# Designing a nanobody against YALI0E21219p

Target, YALI0E21219p: MAKVSCDVSSSRRKSRKAHFSASSAERRILMSAPLSKELREKYKIRSLPIRKDDTVTVARGAYKGREGKVSQVYRLKFSVQVNSVSKDKASGAAVPVNFNASKLLITSLNLDADRKALIKRKSGVDCE

Starting nanobody (numbered sequentially along the chain): DVQLVESGGGLVQPGGSLRLSCAASGRTSDADITGWFRQAPGKAREFVVAILGGGHIVDAVSLEGRFTISRDNAKNTVYLQINSLRPEDTAVYYCASVQEYDDDDGYDSVPTFYWGQGTLVTVSS

This is the structural model for those sequences.
């Protein structure tokens, strides 16, 4: 029965969260993940805001060592989902695992024009 | 609940330095993301610098490395060192923290975002 108790005062809690919530742009910046050593040396950048289709390795926690592509970035939930990483609920249903971006390590970048521009601005490195 | 209290703001001359503090109380973790934002009069709040879980630092490119973040886990305090202050650095500086998810938390988890009340930095020229 413990599950129902967390909904008892939801309107008050929701109001405080909404009042103090970060904007979408602010959440994007805080949803950064560190780059692998190889990428840090190549691009001279320590971390970047995580993007869909980045290749990542889980660096901390129960799923440490798992690899995959970022399938979803949910800024409102402040969570990242990685394909091929899921958890079975007690009901037997498979659900995606939610990760904080800071628990992930980017091992390959999804490079588009906006991301290349960001890298150039941060470090001056042109990338392909 | 986490409560954040900023301190260290004040009036400084251009070229000076300040160290701001963000003291956290309540449930905290070295995995939490903590960052600094600022809001100048009449402008939108802007990102300054953050320390991620695991200790990695993200800073705003436009601030040219003049802002350095550090964490003292023994005191549950995050510091912002501001060097070579310019009049355009005049703003209210806010500390913010967001809790990381438990790895086993389901898709229903909602992040808790905490803000301090801010500390005013005035650079007088």
């Amino acid at each position: 029965m413990a599950k129902v108790s967390c909904d008892v005062s939801s309107s008050r809690r929701k109001s405080r969260k909404a009042h103090f919530s970060a904007s979408s742009a602010e959440r994007r910046i805080l949803m950064s993940a560190p780059l692998s050593k190889e990428l840090r040396e190549k691009y001279k950048i320590r971390s970047l805001p995580i993007r869909k289709d980045d290749t990542v390795t889980v660096a901390r926690g129960a799923y440490k060592g798992r690899e995959g592509k970022v399938s979803q970035v949910y800024r409102l939930k402040f969570s990242v989902q990685v394909n091929s990483v899921s958890k079975d609920k007690a009901s037997g249903a498979a659900v995606p695992v939610n990760f904080n971006a800071s628990k992930l390590l980017i091992t390959s970048l999804n490079l588009d024009a906006d991301r290349k521009a960001l890298i150039k601005r941060k470090s001056g490195v042109d990338c392909e | 609940d986490v409560q954040l209290v900023e301190s260290g703001g004040g009036l400084v001359q251009p070229g000076g330095s300040l160290r701001l503090s963000c003291a956290a109380s309540g449930r905290t973790s070295d995995a939490d993301i903590t960052g600094w934002f600022r809001q100048a009069p009449g402008k939108a709040r802007e990102f300054v610098v953050a320390i991620l879980g695991g200790g990695h630092i993200v800073d705003a490119v436009s601030l040219e490395g003049r802002f350095t973040i550090s964490r003292d886990n023994a005191k549950n305090t995050v510091y912002l060192q501001i060097n070579s202050l310019r009049p355009e650095d005049t703003a209210v500086y806010y500390c913010a923290s967001v809790q990381e998810y438990d790895d086993d938390d389901g898709y229903d988890s909602v992040p808790t975002f905490y803000w301090g009340q801010g500390t005013l930095v005035t650079v007088s020229s």

All structures and outcomes here are computed predictions, and none has been tested experimentally.

## G53L/Y107R

The predicted call on G53L/Y107R is reduced binding. In the starting nanobody, G53 in CDR2 only brushes target R60 and S102, while Y107 in CDR3 hydrogen bonds to target K77 through its backbone. The variant has no reliable placement on the target, so neither substitution can be singled out. The starting design remains the parent sequence.

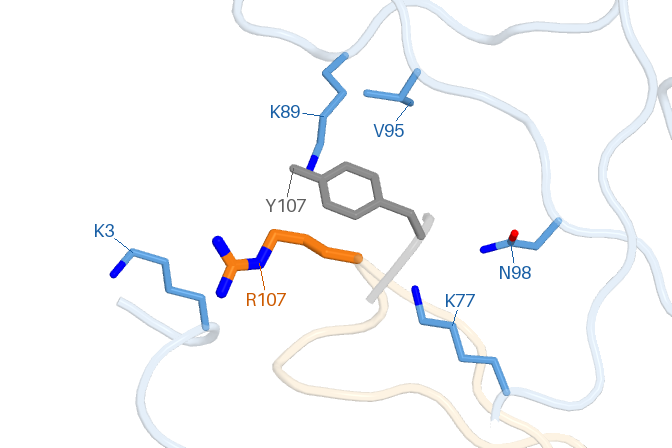
Y107R overlaid on the parent pose near target K77, V95 and N98, with the old side chain gray, the new one orange and target residues blue. In every panel, a dashed line is a polar contact in that particular model; the description keeps to bonds found in a majority of the models.

## G53F/H56Y/P111K

G53F/H56Y/P111K is probably a much worse binder, going by the prediction. In the parent, H56 in CDR2 rests against target P34, and P111 in CDR3 lies against target K77 and F78. All three substitutions add bulk, and one puts a positive charge near a target lysine. Either effect could matter, but the modelled complex is too uncertain to tell.

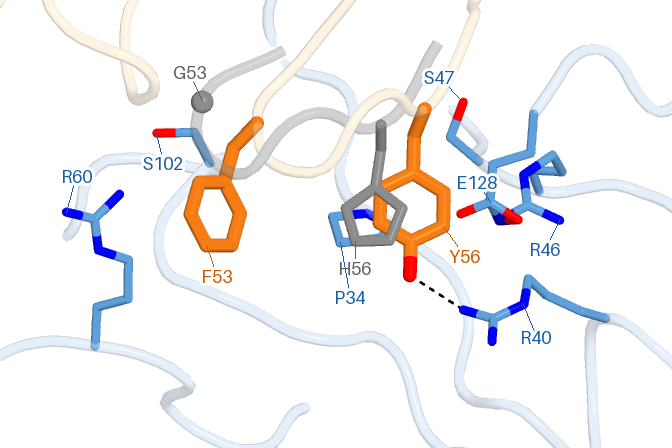
H56Y and G53F with target residues including P34, R60 and S102.

## Y107F/D108S

Y107F/D108S appears detrimental to predicted binding. Phenylalanine could in principle keep the backbone hydrogen bond from binder position 107 to target K77, and neighboring D108 has no consistent contact to lose. Even so, the variant does not dock convincingly, a result the parent's contacts don't explain.

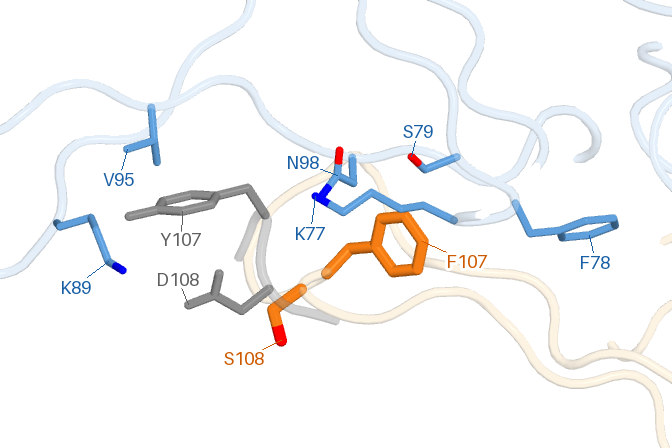
Y107F and D108S overlaid on the parent pose near target K77, K89 and N98.

## P111V

The predicted affinity with P111V trails that of the parent sequence by a wide margin. Proline's compact ring sits against target K77 and F78, whereas the valine variant finds no dependable binding mode. Staying hydrophobic is evidently not enough. My inference is that a branched side chain crowds this spot or disfavors the backbone shape CDR3 needs.

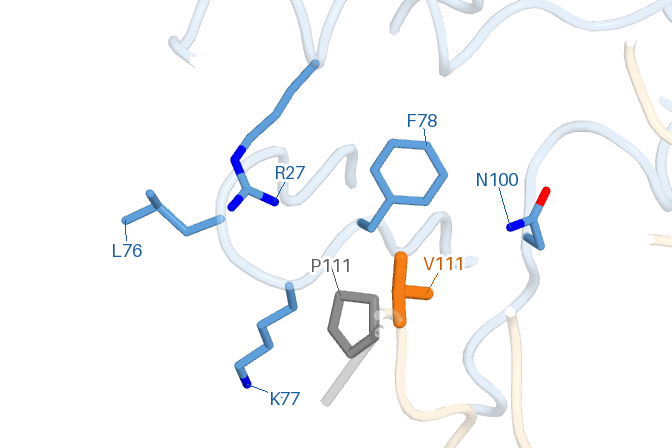
P111V with target L76, K77 and F78 among the residues shown.

## G53L/F113L

For G53L/F113L, the prediction is enhanced binding. Binder L53 now lies against target R60 and K103, whose long side chains offer nonpolar surface that glycine could hardly use. In CDR3, F113 touched target A22, L30 and F78, and the smaller leucine keeps the latter two.

The nanobody also repositions. Its D32 gains hydrogen bonds to target N100 and S102, its E100 loses the salt bridge to target R60, and both E100 and Y101 lose contact with target N100. G53L was also in an unfavorable pair earlier, so its effect may depend on context, and neither substitution is isolated here. This design becomes the parent sequence.

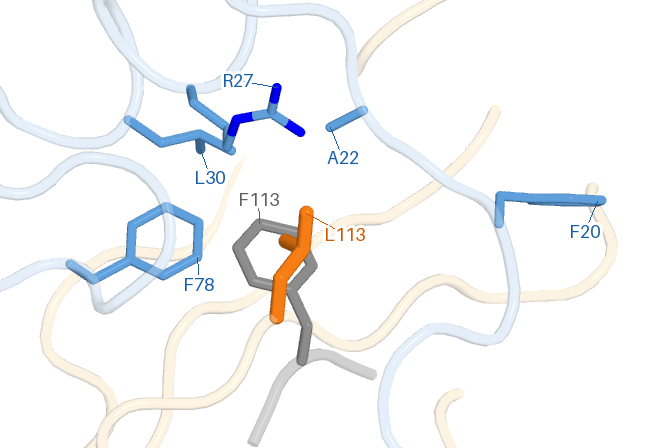
F113L with target residues including A22, L30 and F78.

## L113I

L113I comes out as probably a much weaker binder. Leucine contacts target L30 and F78, but with its isomer no trustworthy complex emerges. Isoleucine branches one carbon closer to the backbone than leucine or phenylalanine, which suggests that this hydrophobic site is sensitive to shape.

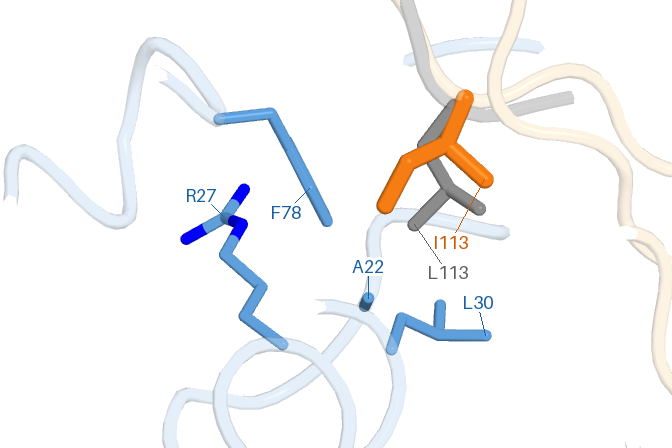
L113I beside target A22, R27, L30 and F78.

## D32Y/T34M/L52H

D32Y/T34M/L52H looks detrimental to modelled binding. In CDR1, tyrosine at 32 still touches target N100 but loses aspartate's hydrogen bonds to N100 and S102, while position 34 makes no regular contact before or after. In CDR2, L52 lay against target S32, A33 and S102. Histidine gives up A33 and adds a hydrogen bond to the S32 backbone.

The binder moves, and its L53 loses target R60. The one new hydrogen bond may simply not cover these losses.

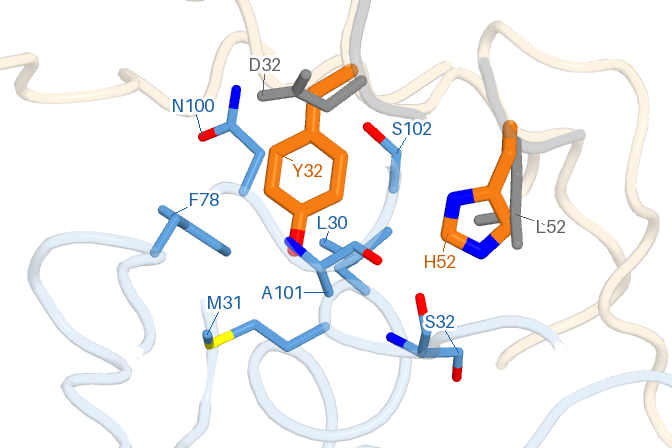
L52H and D32Y with target residues including S32, N100 and S102.

## I33W/Y101Q/D105W

The computed affinity of I33W/Y101Q/D105W falls far short of the parent's. Binder I33 in CDR1 touches target L30, while in CDR3, Y101 now has no lasting contact and D105 only grazes target S10. Tryptophan may be too large at 33, but with three substitutions and no credible docked structure, that is a guess.

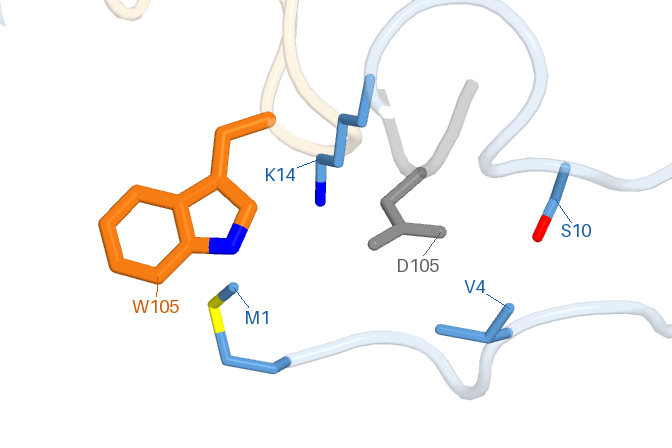
D105W overlaid on the parent pose near target M1, V4, S10 and K14.

## D104Y/L113R

The predicted verdict on D104Y/L113R is sharply reduced binding, with no well-defined pose. Binder D104 in CDR3 has only a glancing contact with target S11, whereas L113 sits against target L30 and F78. Putting a charge into that hydrophobic patch is the likelier problem, though the tyrosine could contribute.

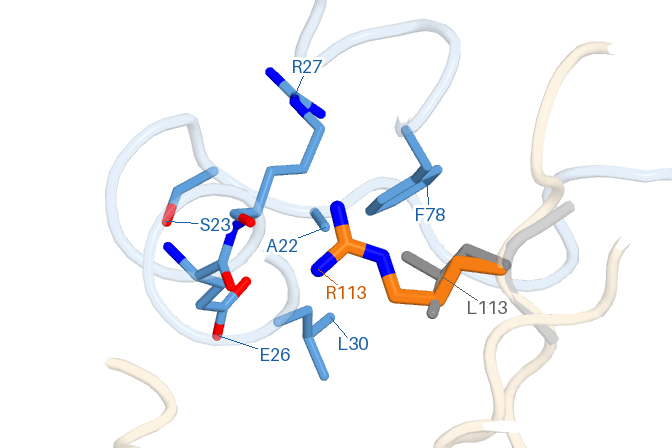
L113R overlaid on the parent pose near target R27, L30 and F78.

## I33V/I57M

I33V/I57M is probably a neutral change in predicted binding. Valine keeps binder position 33 in contact with target L30, so isoleucine's extra carbon seems dispensable. In CDR2, I57 made a backbone hydrogen bond to target S47, which methionine only skims. Small opposing effects could be cancelling, and the parent sequence is unchanged.

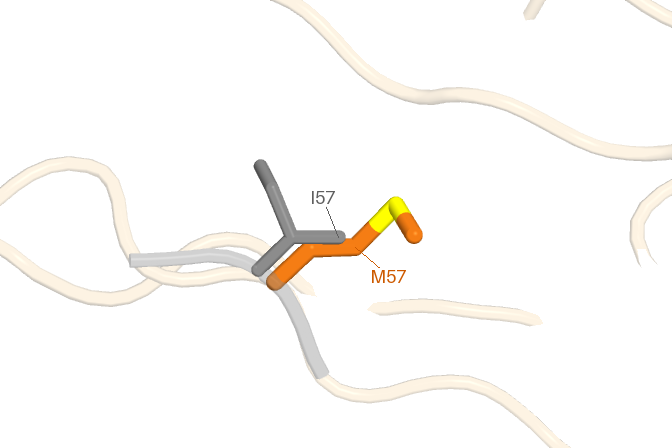
I57M, with no target residue close enough to be drawn.

## I33L/D105V

I33L/D105V appears strongly detrimental to predicted binding. Leucine at 33 still reaches target L30, and valine at 105 loses only a faint contact with target S10. The binder settles differently, and its L52 lets go of target S32. These modest differences hardly explain so large a drop. Losing the branch next to the backbone at 33, which isoleucine and valine share, is one possibility, and losing the charge at 105 is another.

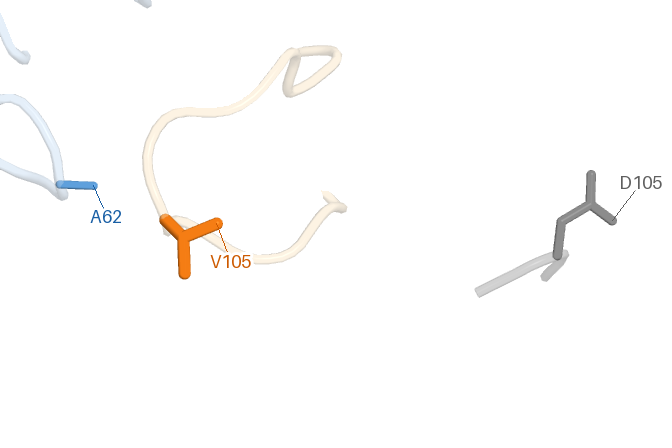
D105V near target A62, with the parent binder overlaid on the new pose.

## L52I/L113K

The affinity expected from L52I/L113K is far below the parent's, and the variant's position on the target is unresolved. Isoleucine reshapes the side chain that covers target S32, A33 and S102, while lysine brings a charge to target L30 and F78. The result fits a need for a nonpolar residue at binder position 113, but L52I may share responsibility.

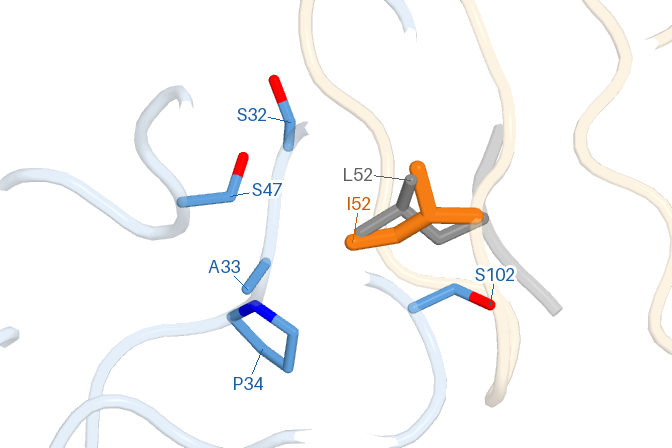
L52I overlaid on the parent pose near target S32, A33 and S102.

## D104H/L113I

With D104H/L113I, the prediction is greatly reduced binding. Histidine replaces a residue that scarcely meets target S11, and isoleucine again replaces the leucine against target L30 and F78. As with L113I alone, no reliable complex forms. That substitution is enough to account for the outcome, and D104H does not rescue it.

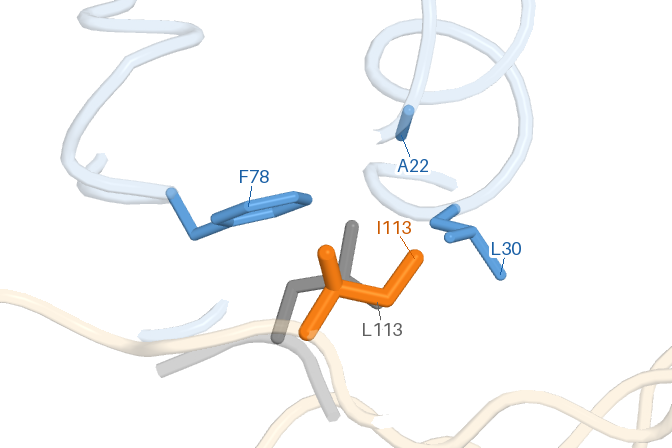
L113I next to target A22, L30 and F78.

## D32R/V58S/E100D

D32R/V58S/E100D is probably a worse binder, as modelled. Arginine at 32 keeps contact with target N100 and S102, trading the hydrogen bond to N100 for one to the target F78 backbone. In CDR2, V58 rested on target S32, but serine only brushes S32, S47 and K122. In CDR3, shortening E100 to aspartate loses the salt bridge to target K103.

The binder shifts, bringing its I57 against target R46. The lost salt bridge and looser fit at 58 plausibly outweigh that gain.

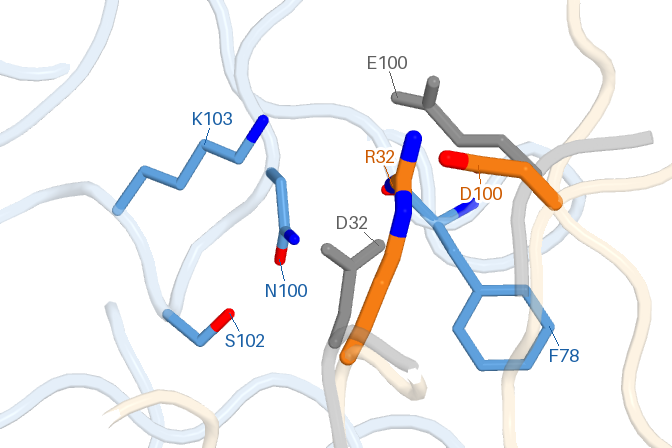
D32R and E100D with target F78, N100, S102 and K103.

## V58E

V58E appears unfavorable for predicted binding. In a shifted pose, glutamate exchanges valine's contact with target S32 for a hydrogen bond to target S47 and a salt bridge to target K122. New polar contacts do not guarantee a net gain. Partly burying a charge next to binder D59, while giving up the fit against S32, may cost more than they return.

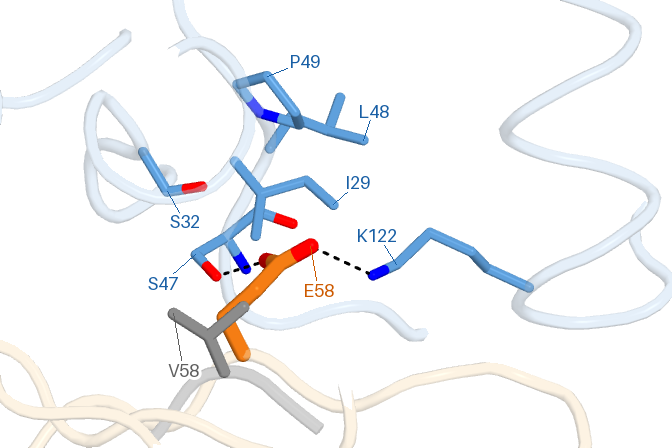
V58E with target residues including S32, S47 and K122.

## V58Q/Y107R/P111G

The predicted affinity of V58Q/Y107R/P111G exceeds that of the parent sequence. Glutamine at 58 keeps the contact with target S32, adds target I29, and hydrogen bonds to target S32 and K122, offering glutamate's reach without its charge. Y107 had no stable contact in this parent, whereas arginine lies against target Y63. At 111, proline's contact with target F78 gives way to a backbone-to-backbone hydrogen bond with target K77. Glycine has the amide hydrogen that proline lacks, and none of valine's bulk.

As the pose adjusts, binder F37 gains target I29, binder E100 regains target N100, and binder S109 hydrogen bonds to target S79. Binder D32 loses its hydrogen bond to N100. Credit belongs to the combination, especially as Y107R appeared in an unfavorable pair earlier. All three substitutions enter the parent sequence.

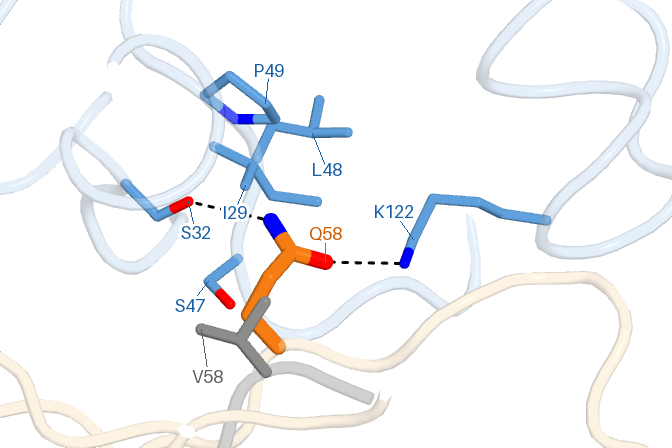
V58Q with target residues including I29, S32, S47 and K122.

## I33T

The predicted call on I33T is enhanced binding. Isoleucine sat against target L30, while threonine only lightly touches L30, N100 and S102. Elsewhere, binder Q58 gains contact with target S47, and framework Y94 with target H19. Threonine keeps the early branch of isoleucine and valine but is small and polar, which may suit this border between nonpolar and polar surface and let the nanobody seat better. The substitution is carried forward.

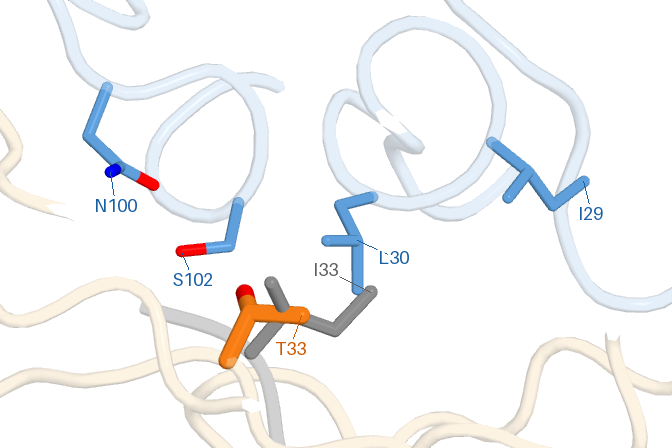
I33T with target I29, L30, N100 and S102.

## What this target wants

The best design carries I33T/G53L/V58Q/Y107R/P111G/F113L. It has a confidently modelled interface and is predicted to bind far better than the starting nanobody.

Its sequence: DVQLVESGGGLVQPGGSLRLSCAASGRTSDADTTGWFRQAPGKAREFVVAILLGGHIQDAVSLEGRFTISRDNAKNTVYLQINSLRPEDTAVYYCASVQEYDDDDGRDSVGTLYWGQGTLVTVSS

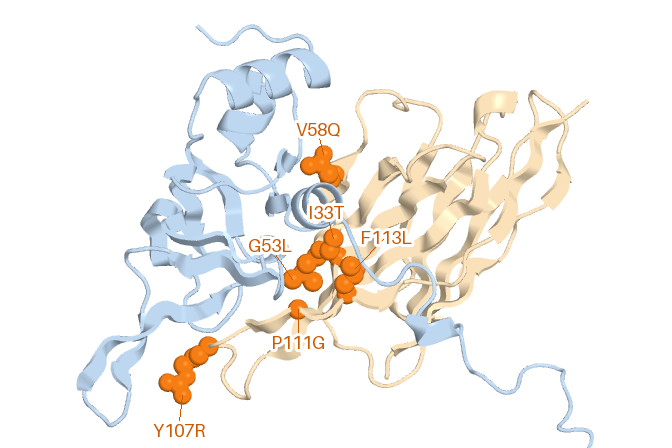
The whole final complex, with the target pale blue, the binder pale orange and side chains that differ from the start as orange spheres.

The predictions favor nonpolar cover for target I29, L30 and F78, supplied by binder F37, F47, V98 and L113. Next to that patch, binder W115 lies against target H19, F20 and A22, and binder R45 forms a salt bridge with target E26. Of these positions only 113 was varied, and it seems to want leucine or the original phenylalanine.

In CDR2, the favored arrangement has L52 against target S32 and A33, L53 against target R60 and K103, and a long, neutral hydrogen bonder at 58 reaching target S32, S47 and K122. In CDR1, position 33 does best with small, polar threonine. In CDR3, glycine at 111 pairs with the target K77 backbone and arginine at 107 meets target Y63, though both were favored only together with Q58.

Acidic binder residues complement the target's basic ones: D59 pairs with target R46 and K122, E100 and D102 with target K103, and D108 with target K87.

The predictions argue most directly against isoleucine at binder position 113, valine at 111 and glutamate at 58. With less certainty, since they came alongside other substitutions, they also disfavor a positive charge at 113 or 111, leucine or tryptophan at 33, and a shorter acid at 100.